The binder covers a mostly helical surface on a DUF1858 domain-containing protein from Chloroflexota. Leucine, isoleucine and methionine side chains make up much of this patch, with tyrosine, glutamine and lysine among them. The binder, a 77-residue miniprotein, starts with its second helix laid across the patch and its third helix alongside.

Target sequence: MLYTLKSKAGELLKDKIAVEILEKYVPGITKNPLVTLAKQMPLEKILTLPQAKQAGITEEMLTKLLDEINARKK

Starting binder sequence: SKKLTKEEIEGLTPEELTEHIEESAALMLLISILIAFLKKNPEAVGKEQPELVKRIEKVKEEAAKELEALMEELAKA

The structures and binding outcomes described here are all predictions, with no experimental measurement behind them. Each trial makes one or two replacements in the best design so far, and they are carried forward only if the variant ranks above it.

## Trial 1: Glu22Ile

In a word, the predicted effect of Glu22Ile is neutral. The glutamate, on the binder's second helix, rests against target Leu37, whereas isoleucine only grazes target Leu37 and Met41. A few contacts elsewhere also drop away. Placing a hydrophobic side chain near hydrophobic partners seems to achieve little unless they meet closely, and Glu22 stays.

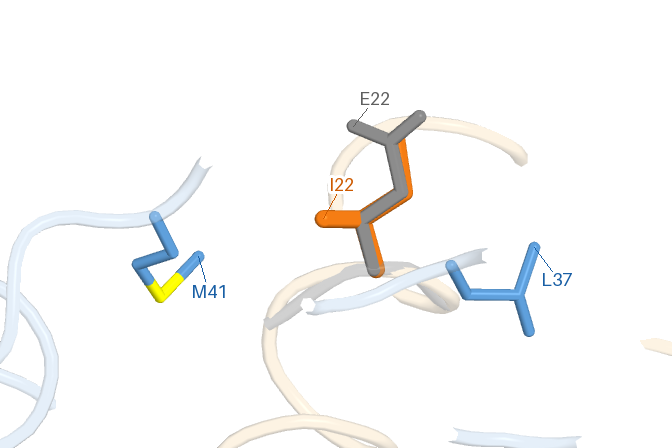
Glu22Ile beside target Leu37 and Met41, with the old side chain in gray, the new one in orange and target residues in blue. In every panel, a dashed line is a polar contact in that particular model; the text goes by what most predictions agree on, which may be fewer bonds.

## Trial 2: Lys3Phe

Following Lys3Phe, the complex is predicted to be more stable. The lysine, in the binder's N-terminal loop, has no lasting contact with the target, but phenylalanine lies against target Gln51. Binder Lys2 also comes to meet target Pro50 and forms a hydrogen bond from its backbone to target Gln54. The ring probably helps settle this end of the chain onto the surface. Phe3 is carried forward.

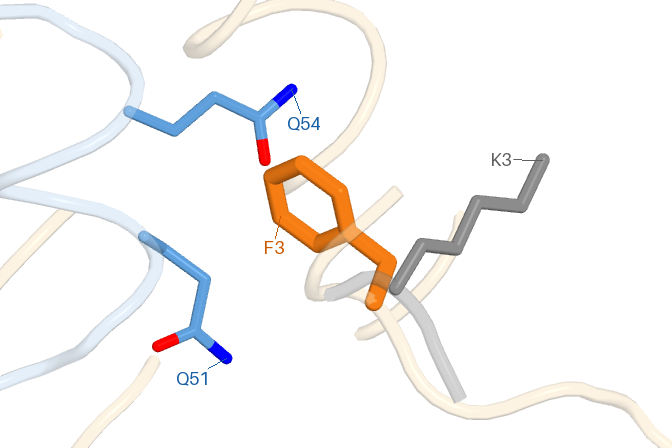
Lys3Phe with target Gln51 and Gln54.

## Trial 3: Lys2Pro

Compared with the best design so far, Lys2Pro is expected to bind better. Proline touches the same target residues as lysine, namely Pro50, Gln51 and Gln54, and gives up the backbone hydrogen bond to Gln54. The contacts alone do not explain the gain, but proline restricts the backbone and may hold the loop in a suitable shape. Pro2 is kept.

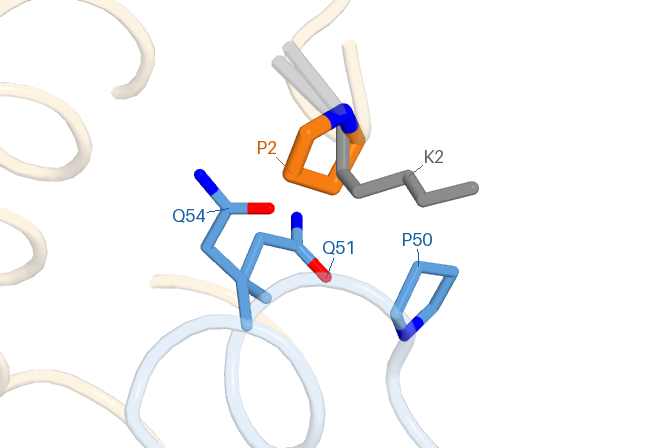
Lys2Pro with target Pro50, Gln51 and Gln54.

## Trial 4: Leu34Met + Ala77His

The variant Leu34Met + Ala77His is modelled as an improved binder. On the second helix, leucine contacts target Ile57 and Met61, and methionine retains only Met61, while binder Ile33 gains target Val26. Position 77, at the binder's C terminus, has no persistent target contact in either form. Flexible methionine may let nearby side chains fit more comfortably, though the two effects cannot be separated. Both replacements are carried forward.

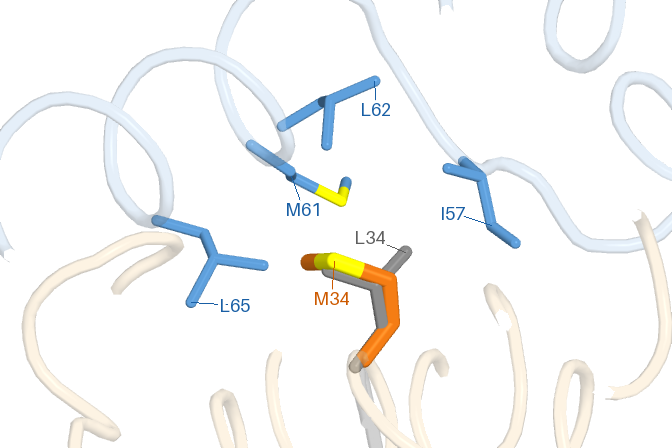
Leu34Met among target Ile57, Met61, Leu62 and Leu65.

## Trial 5: Glu22Ile + Ile33Val

Once Glu22Ile + Ile33Val is introduced, the predicted interaction stays about as strong. Binder position 22 only skims the target either way. The shorter valine at 33 keeps target Leu22 and Leu65 but loses Val26 and Ile29, while binder Leu30 and Met34 gain target Leu62. These shifts may roughly cancel, and neither replacement is kept.

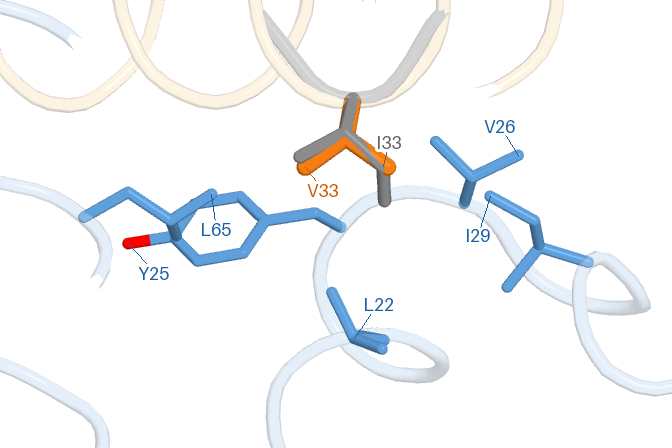
Ile33Val with target Leu22, Tyr25, Val26, Ile29 and Leu65.

## Trial 6: Glu22Tyr + Val59Ile

For Glu22Tyr + Val59Ile, the prediction is binding on par with the best design so far. Tyrosine makes fuller contact with target Leu37 than glutamate does, but binder Ile21 loses that same partner. On the third helix, isoleucine at 59 meets target Gln51, Gln54 and Ala55 just as valine does. Little new surface appears to be covered, and the pair is set aside.

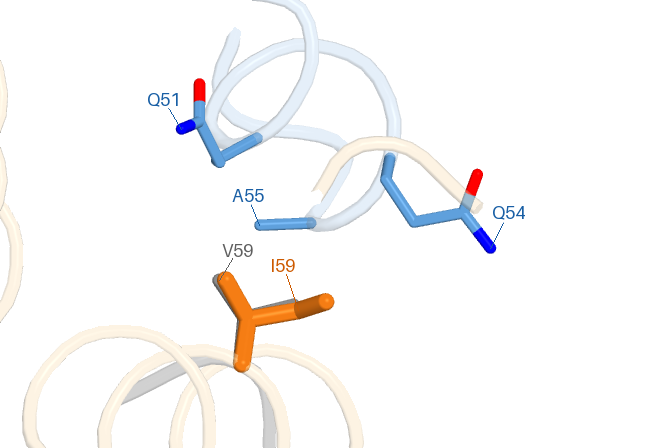
Val59Ile with target Gln51, Gln54 and Ala55.

## Trial 7: Glu66Arg

The computed verdict on Glu66Arg, in a word, is worse. The glutamate, on the third helix, forms a hydrogen bond with target Gln51, whereas arginine finds no stable partner on the target. Losing that bond is a plausible cause, although the reversed charge may also matter. New contacts from binder Leu30 and Met34 to target Leu62 do not compensate, so Glu66 stays.

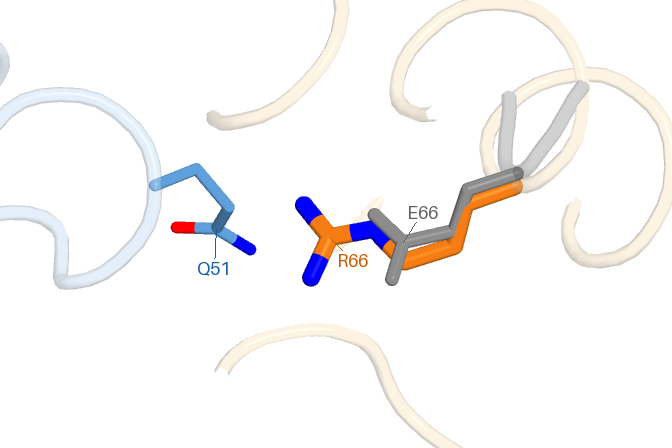
Glu66Arg with target Gln51.

## Trial 8: Ile31Arg + Ala44Phe

With Ile31Arg + Ala44Phe, the modelled complex is far less stable. Arginine, like isoleucine, only brushes target Ile57, but it brings a charge to a hydrophobic spot, where shedding water is costly. In the loop after the second helix, phenylalanine lies against target Glu60, Met61 and Lys64, without alanine's backbone hydrogen bond to Lys64. Binder Val45 also loses target Met61. The charge, the bulky ring or both could be responsible, and neither replacement is kept.

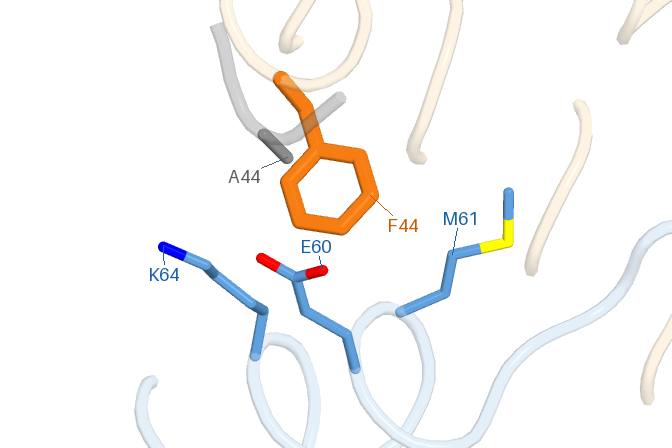
Ala44Phe with target Glu60, Met61 and Lys64.

## Trial 9: Ala63Thr

Against the best design so far, Ala63Thr is predicted to bind about equally well. Alanine at this third-helix position makes no sustained target contact, and threonine only just reaches target Gln51. So marginal a touch probably adds little, and Ala63 stays.

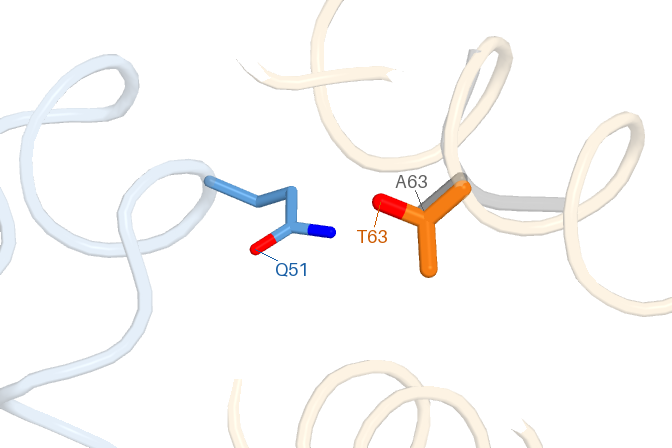
Ala63Thr with target Gln51.

## Trial 10: Phe37Trp

Phe37Trp behaves in the predictions much like the best design so far. The phenylalanine, late in the second helix, sits against target Tyr25, Lys64 and Leu65. Tryptophan keeps the first two, loses Leu65 and forms a hydrogen bond with target Glu68. This looks like an even trade of hydrophobic contact for a polar one, so a new hydrogen bond need not mean a gain. Phe37 stays.

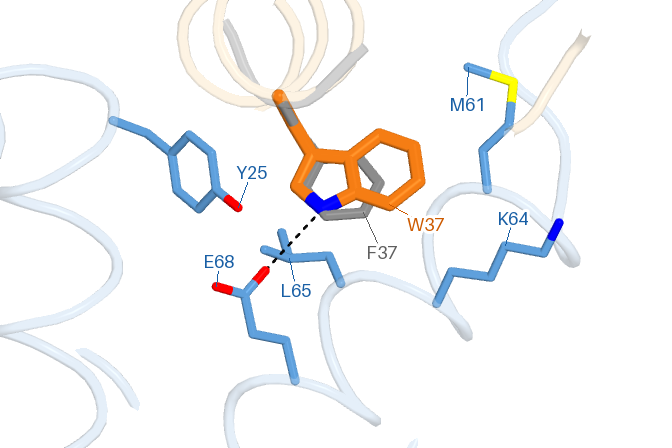
Phe37Trp with target Tyr25, Met61, Lys64, Leu65 and Glu68.

## Trial 11: Ile33Leu + Ile56Trp

Once Ile33Leu + Ile56Trp is in place, the computed interaction weakens sharply. Leucine at 33 keeps target Leu22, Ile29 and Leu65 but loses Val26. On the third helix, tryptophan keeps target Ala55 and Ile57, adding Met61 and a hydrogen bond to the Ala55 backbone. Nearby, binder Leu52 loses target Gly56, and binder Arg55 loses its bond to the backbone of target Gln54. The large ring may crowd its neighbours, but neither replacement is tested alone. Both are dropped.

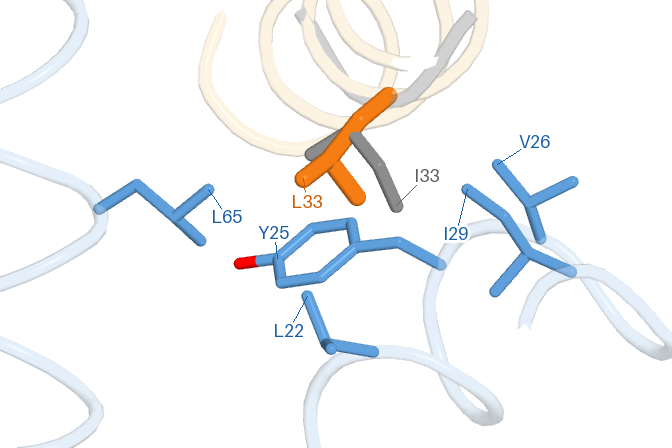
Ile33Leu with target Leu22, Tyr25, Val26, Ile29 and Leu65.

## Trial 12: Ile31Phe + Ala44Val

For Ile31Phe + Ala44Val, the prediction is a tighter binder than the best design so far. Where isoleucine scarcely reaches target Ile57, phenylalanine spreads over target Gln51, Ala52, Ala55 and Ile57. Valine at 44 nestles against target Met61 and Lys64, and binder Leu27 and Leu30 gain hydrophobic partners too.

The backbone hydrogen bond from position 44 disappears here as in trial 8, so its loss alone is unlikely to explain that earlier drop. An uncharged ring at 31 and a modest side chain at 44 seem to fill the space better, though their shares of the gain are unknown. Both are carried forward.

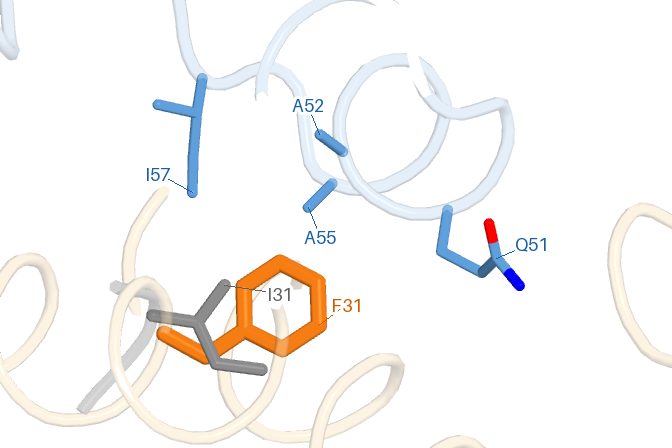
Ile31Phe with target Gln51, Ala52, Ala55 and Ile57.

## Trial 13: Pro2Phe + Leu29Ile

Put briefly, Pro2Phe + Leu29Ile is predicted to be far worse. Phenylalanine at 2 keeps target Pro50 and Gln54 but loses Gln51. On the second helix, isoleucine at 29 meets target Ile29, Asn32, Leu34 and Val35 as leucine does, yet binder Ile33 exchanges target Tyr25 and Leu65 for Ile29. A freer loop and altered helix packing could both contribute. Neither replacement is kept.

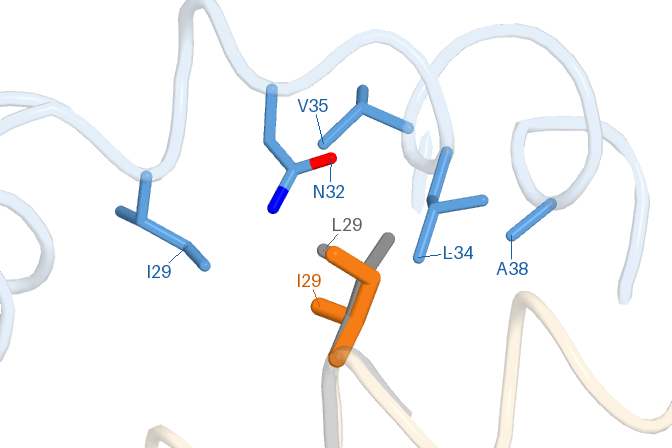
Binder Leu29Ile with target Ile29, Asn32, Leu34, Val35 and Ala38.

## Trial 14: Leu52Asn

Following Leu52Asn, the complex is expected to be about equally stable. The leucine, on the third helix, leans on target Gly56 and Met61, while asparagine makes only glancing contact with those two and Ala55. Binder Leu38 gains target Met61, which may offset the loss. The position tolerates this polar side chain, but Leu52 stays.

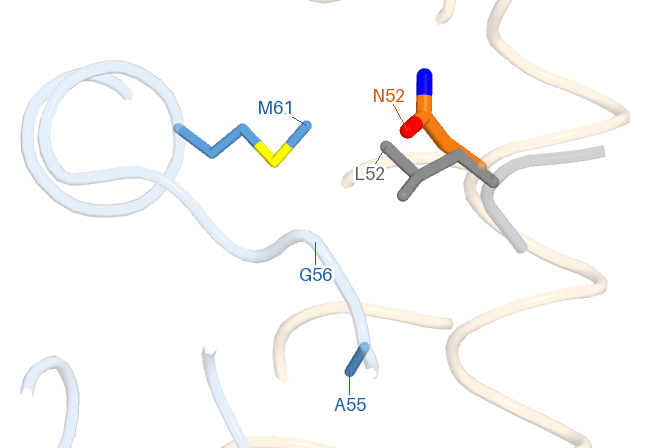
Leu52Asn with target Ala55, Gly56 and Met61.

## Trial 15: Leu29Ile + Glu48Lys

Relative to the best design so far, Leu29Ile + Glu48Lys is computed to bind about as well. Isoleucine again keeps leucine's partners, and binder Ile33 shifts its contacts as in trial 13. Position 48, on the third helix, has no regular target contact with either charge. Unless the lysine compensates indirectly, Leu29Ile by itself seems insufficient to explain the large drop in trial 13. The pair is not carried forward.

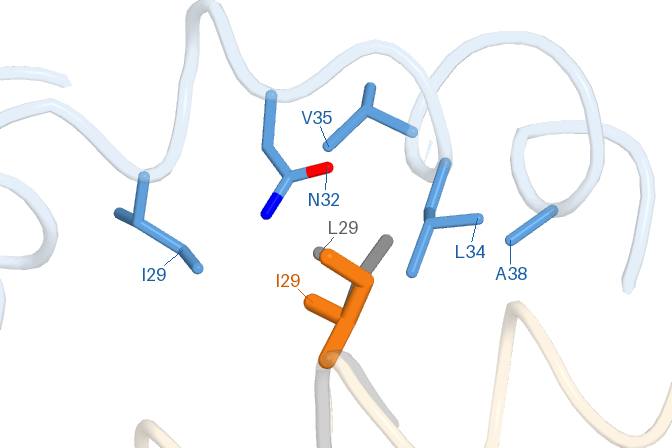
Binder Leu29Ile among target Ile29, Asn32, Leu34, Val35 and Ala38.

## Trial 16: Ala25Thr

The variant Ala25Thr is modelled as a poorer binder. Both side chains contact target Leu34 and Leu37 from the second helix. With threonine, however, binder Met28 and Leu29 lose target Leu34, and Leu29 also loses target Asn32. The larger, branched side chain may prop this stretch of helix away from the surface, so Ala25 stays.

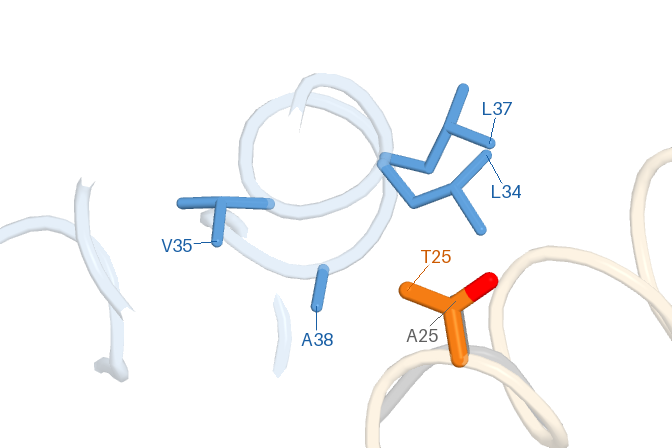
Ala25Thr with target Leu34, Val35, Leu37 and Ala38.

## Trial 17: Lys40Val

Once Lys40Val is introduced, the predicted interaction weakens greatly. Both residues touch target Tyr25 from the end of the second helix, so the local contact does not explain the drop. Further along, binder Leu29, Leu30 and Ile33 lose target Ile29, Leu62 and Tyr25, respectively. Valine is shorter than lysine, uncharged and less suited to a helix, and it may change how the whole helix sits. Lys40 stays.

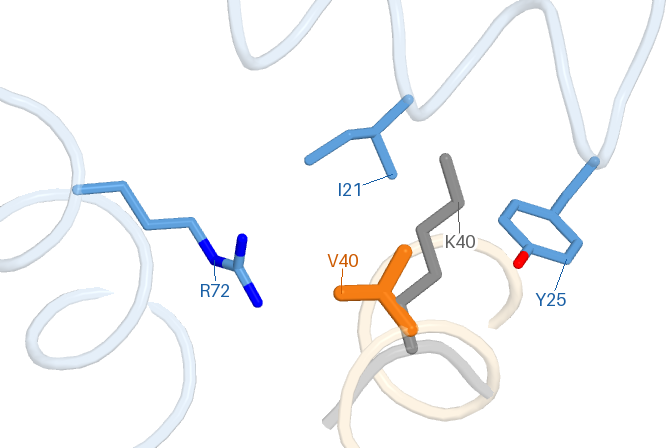
Lys40Val, with the old binder laid onto the new pose, beside target Ile21, Tyr25 and Arg72.

## Trial 18: Pro2Phe

For Pro2Phe alone, the prediction is a looser binder than the best design so far. Phenylalanine again keeps target Pro50 and Gln54 while losing Gln51, and binder Glu66 loses its hydrogen bond to that glutamine. Proline thus outranks both lysine and phenylalanine, consistent with a benefit from a constrained loop. The drop is smaller than in trial 13, suggesting that Leu29Ile adds a cost in that pairing. Pro2 stays.

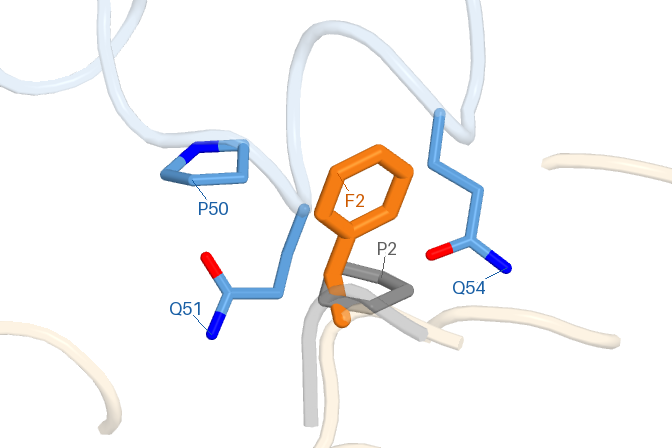
Pro2Phe with target Pro50, Gln51 and Gln54.

## The resulting design and the target's preferences

The best design overall comes from trial 12 and carries Lys2Pro + Lys3Phe + Ile31Phe + Leu34Met + Ala44Val + Ala77His. It ranks far above the start, and its interface is predicted with confidence.

Final binder sequence: SPFLTKEEIEGLTPEELTEHIEESAALMLLFSIMIAFLKKNPEVVGKEQPELVKRIEKVKEEAAKELEALMEELAKH

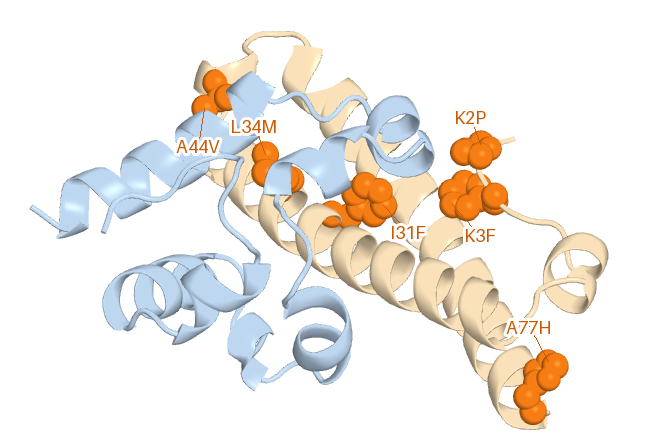
The whole final complex, with the target in pale blue, the binder in pale orange and side chains that differ from the start as orange spheres.

The predictions favor a binder whose second helix presents a broad hydrophobic face. Binder Leu27, Leu29, Leu30, Ile33, Met34 and Phe37 cover the target's aliphatic patch, with small Ala25 toward one end and long Lys40 beside target Tyr25 at the other. Phe31 reaches toward target Ala52, Ala55 and Ile57, and compact Val44 meets target Met61. Those two are supported only as a pair, as are Met34 and His77.

Around target Pro50, Gln51 and Gln54, the predictions favor a rigid proline at binder position 2, an aromatic ring at 3 and a hydrogen-bonding glutamate at 66. Binder Ile56 and Val59 add aliphatic contact around target Ala55, while the variants tried at binder positions 22, 48, 52, 59 and 63 make little difference.

The single replacements to avoid are phenylalanine at 2, threonine at 25, valine at 40 and arginine at 66. The pairs Ile31Arg + Ala44Phe, Ile33Leu + Ile56Trp and Pro2Phe + Leu29Ile are strongly disfavored. Overall, the predictions favor side chains that fill open space on this surface while leaving the neighbouring helix well seated.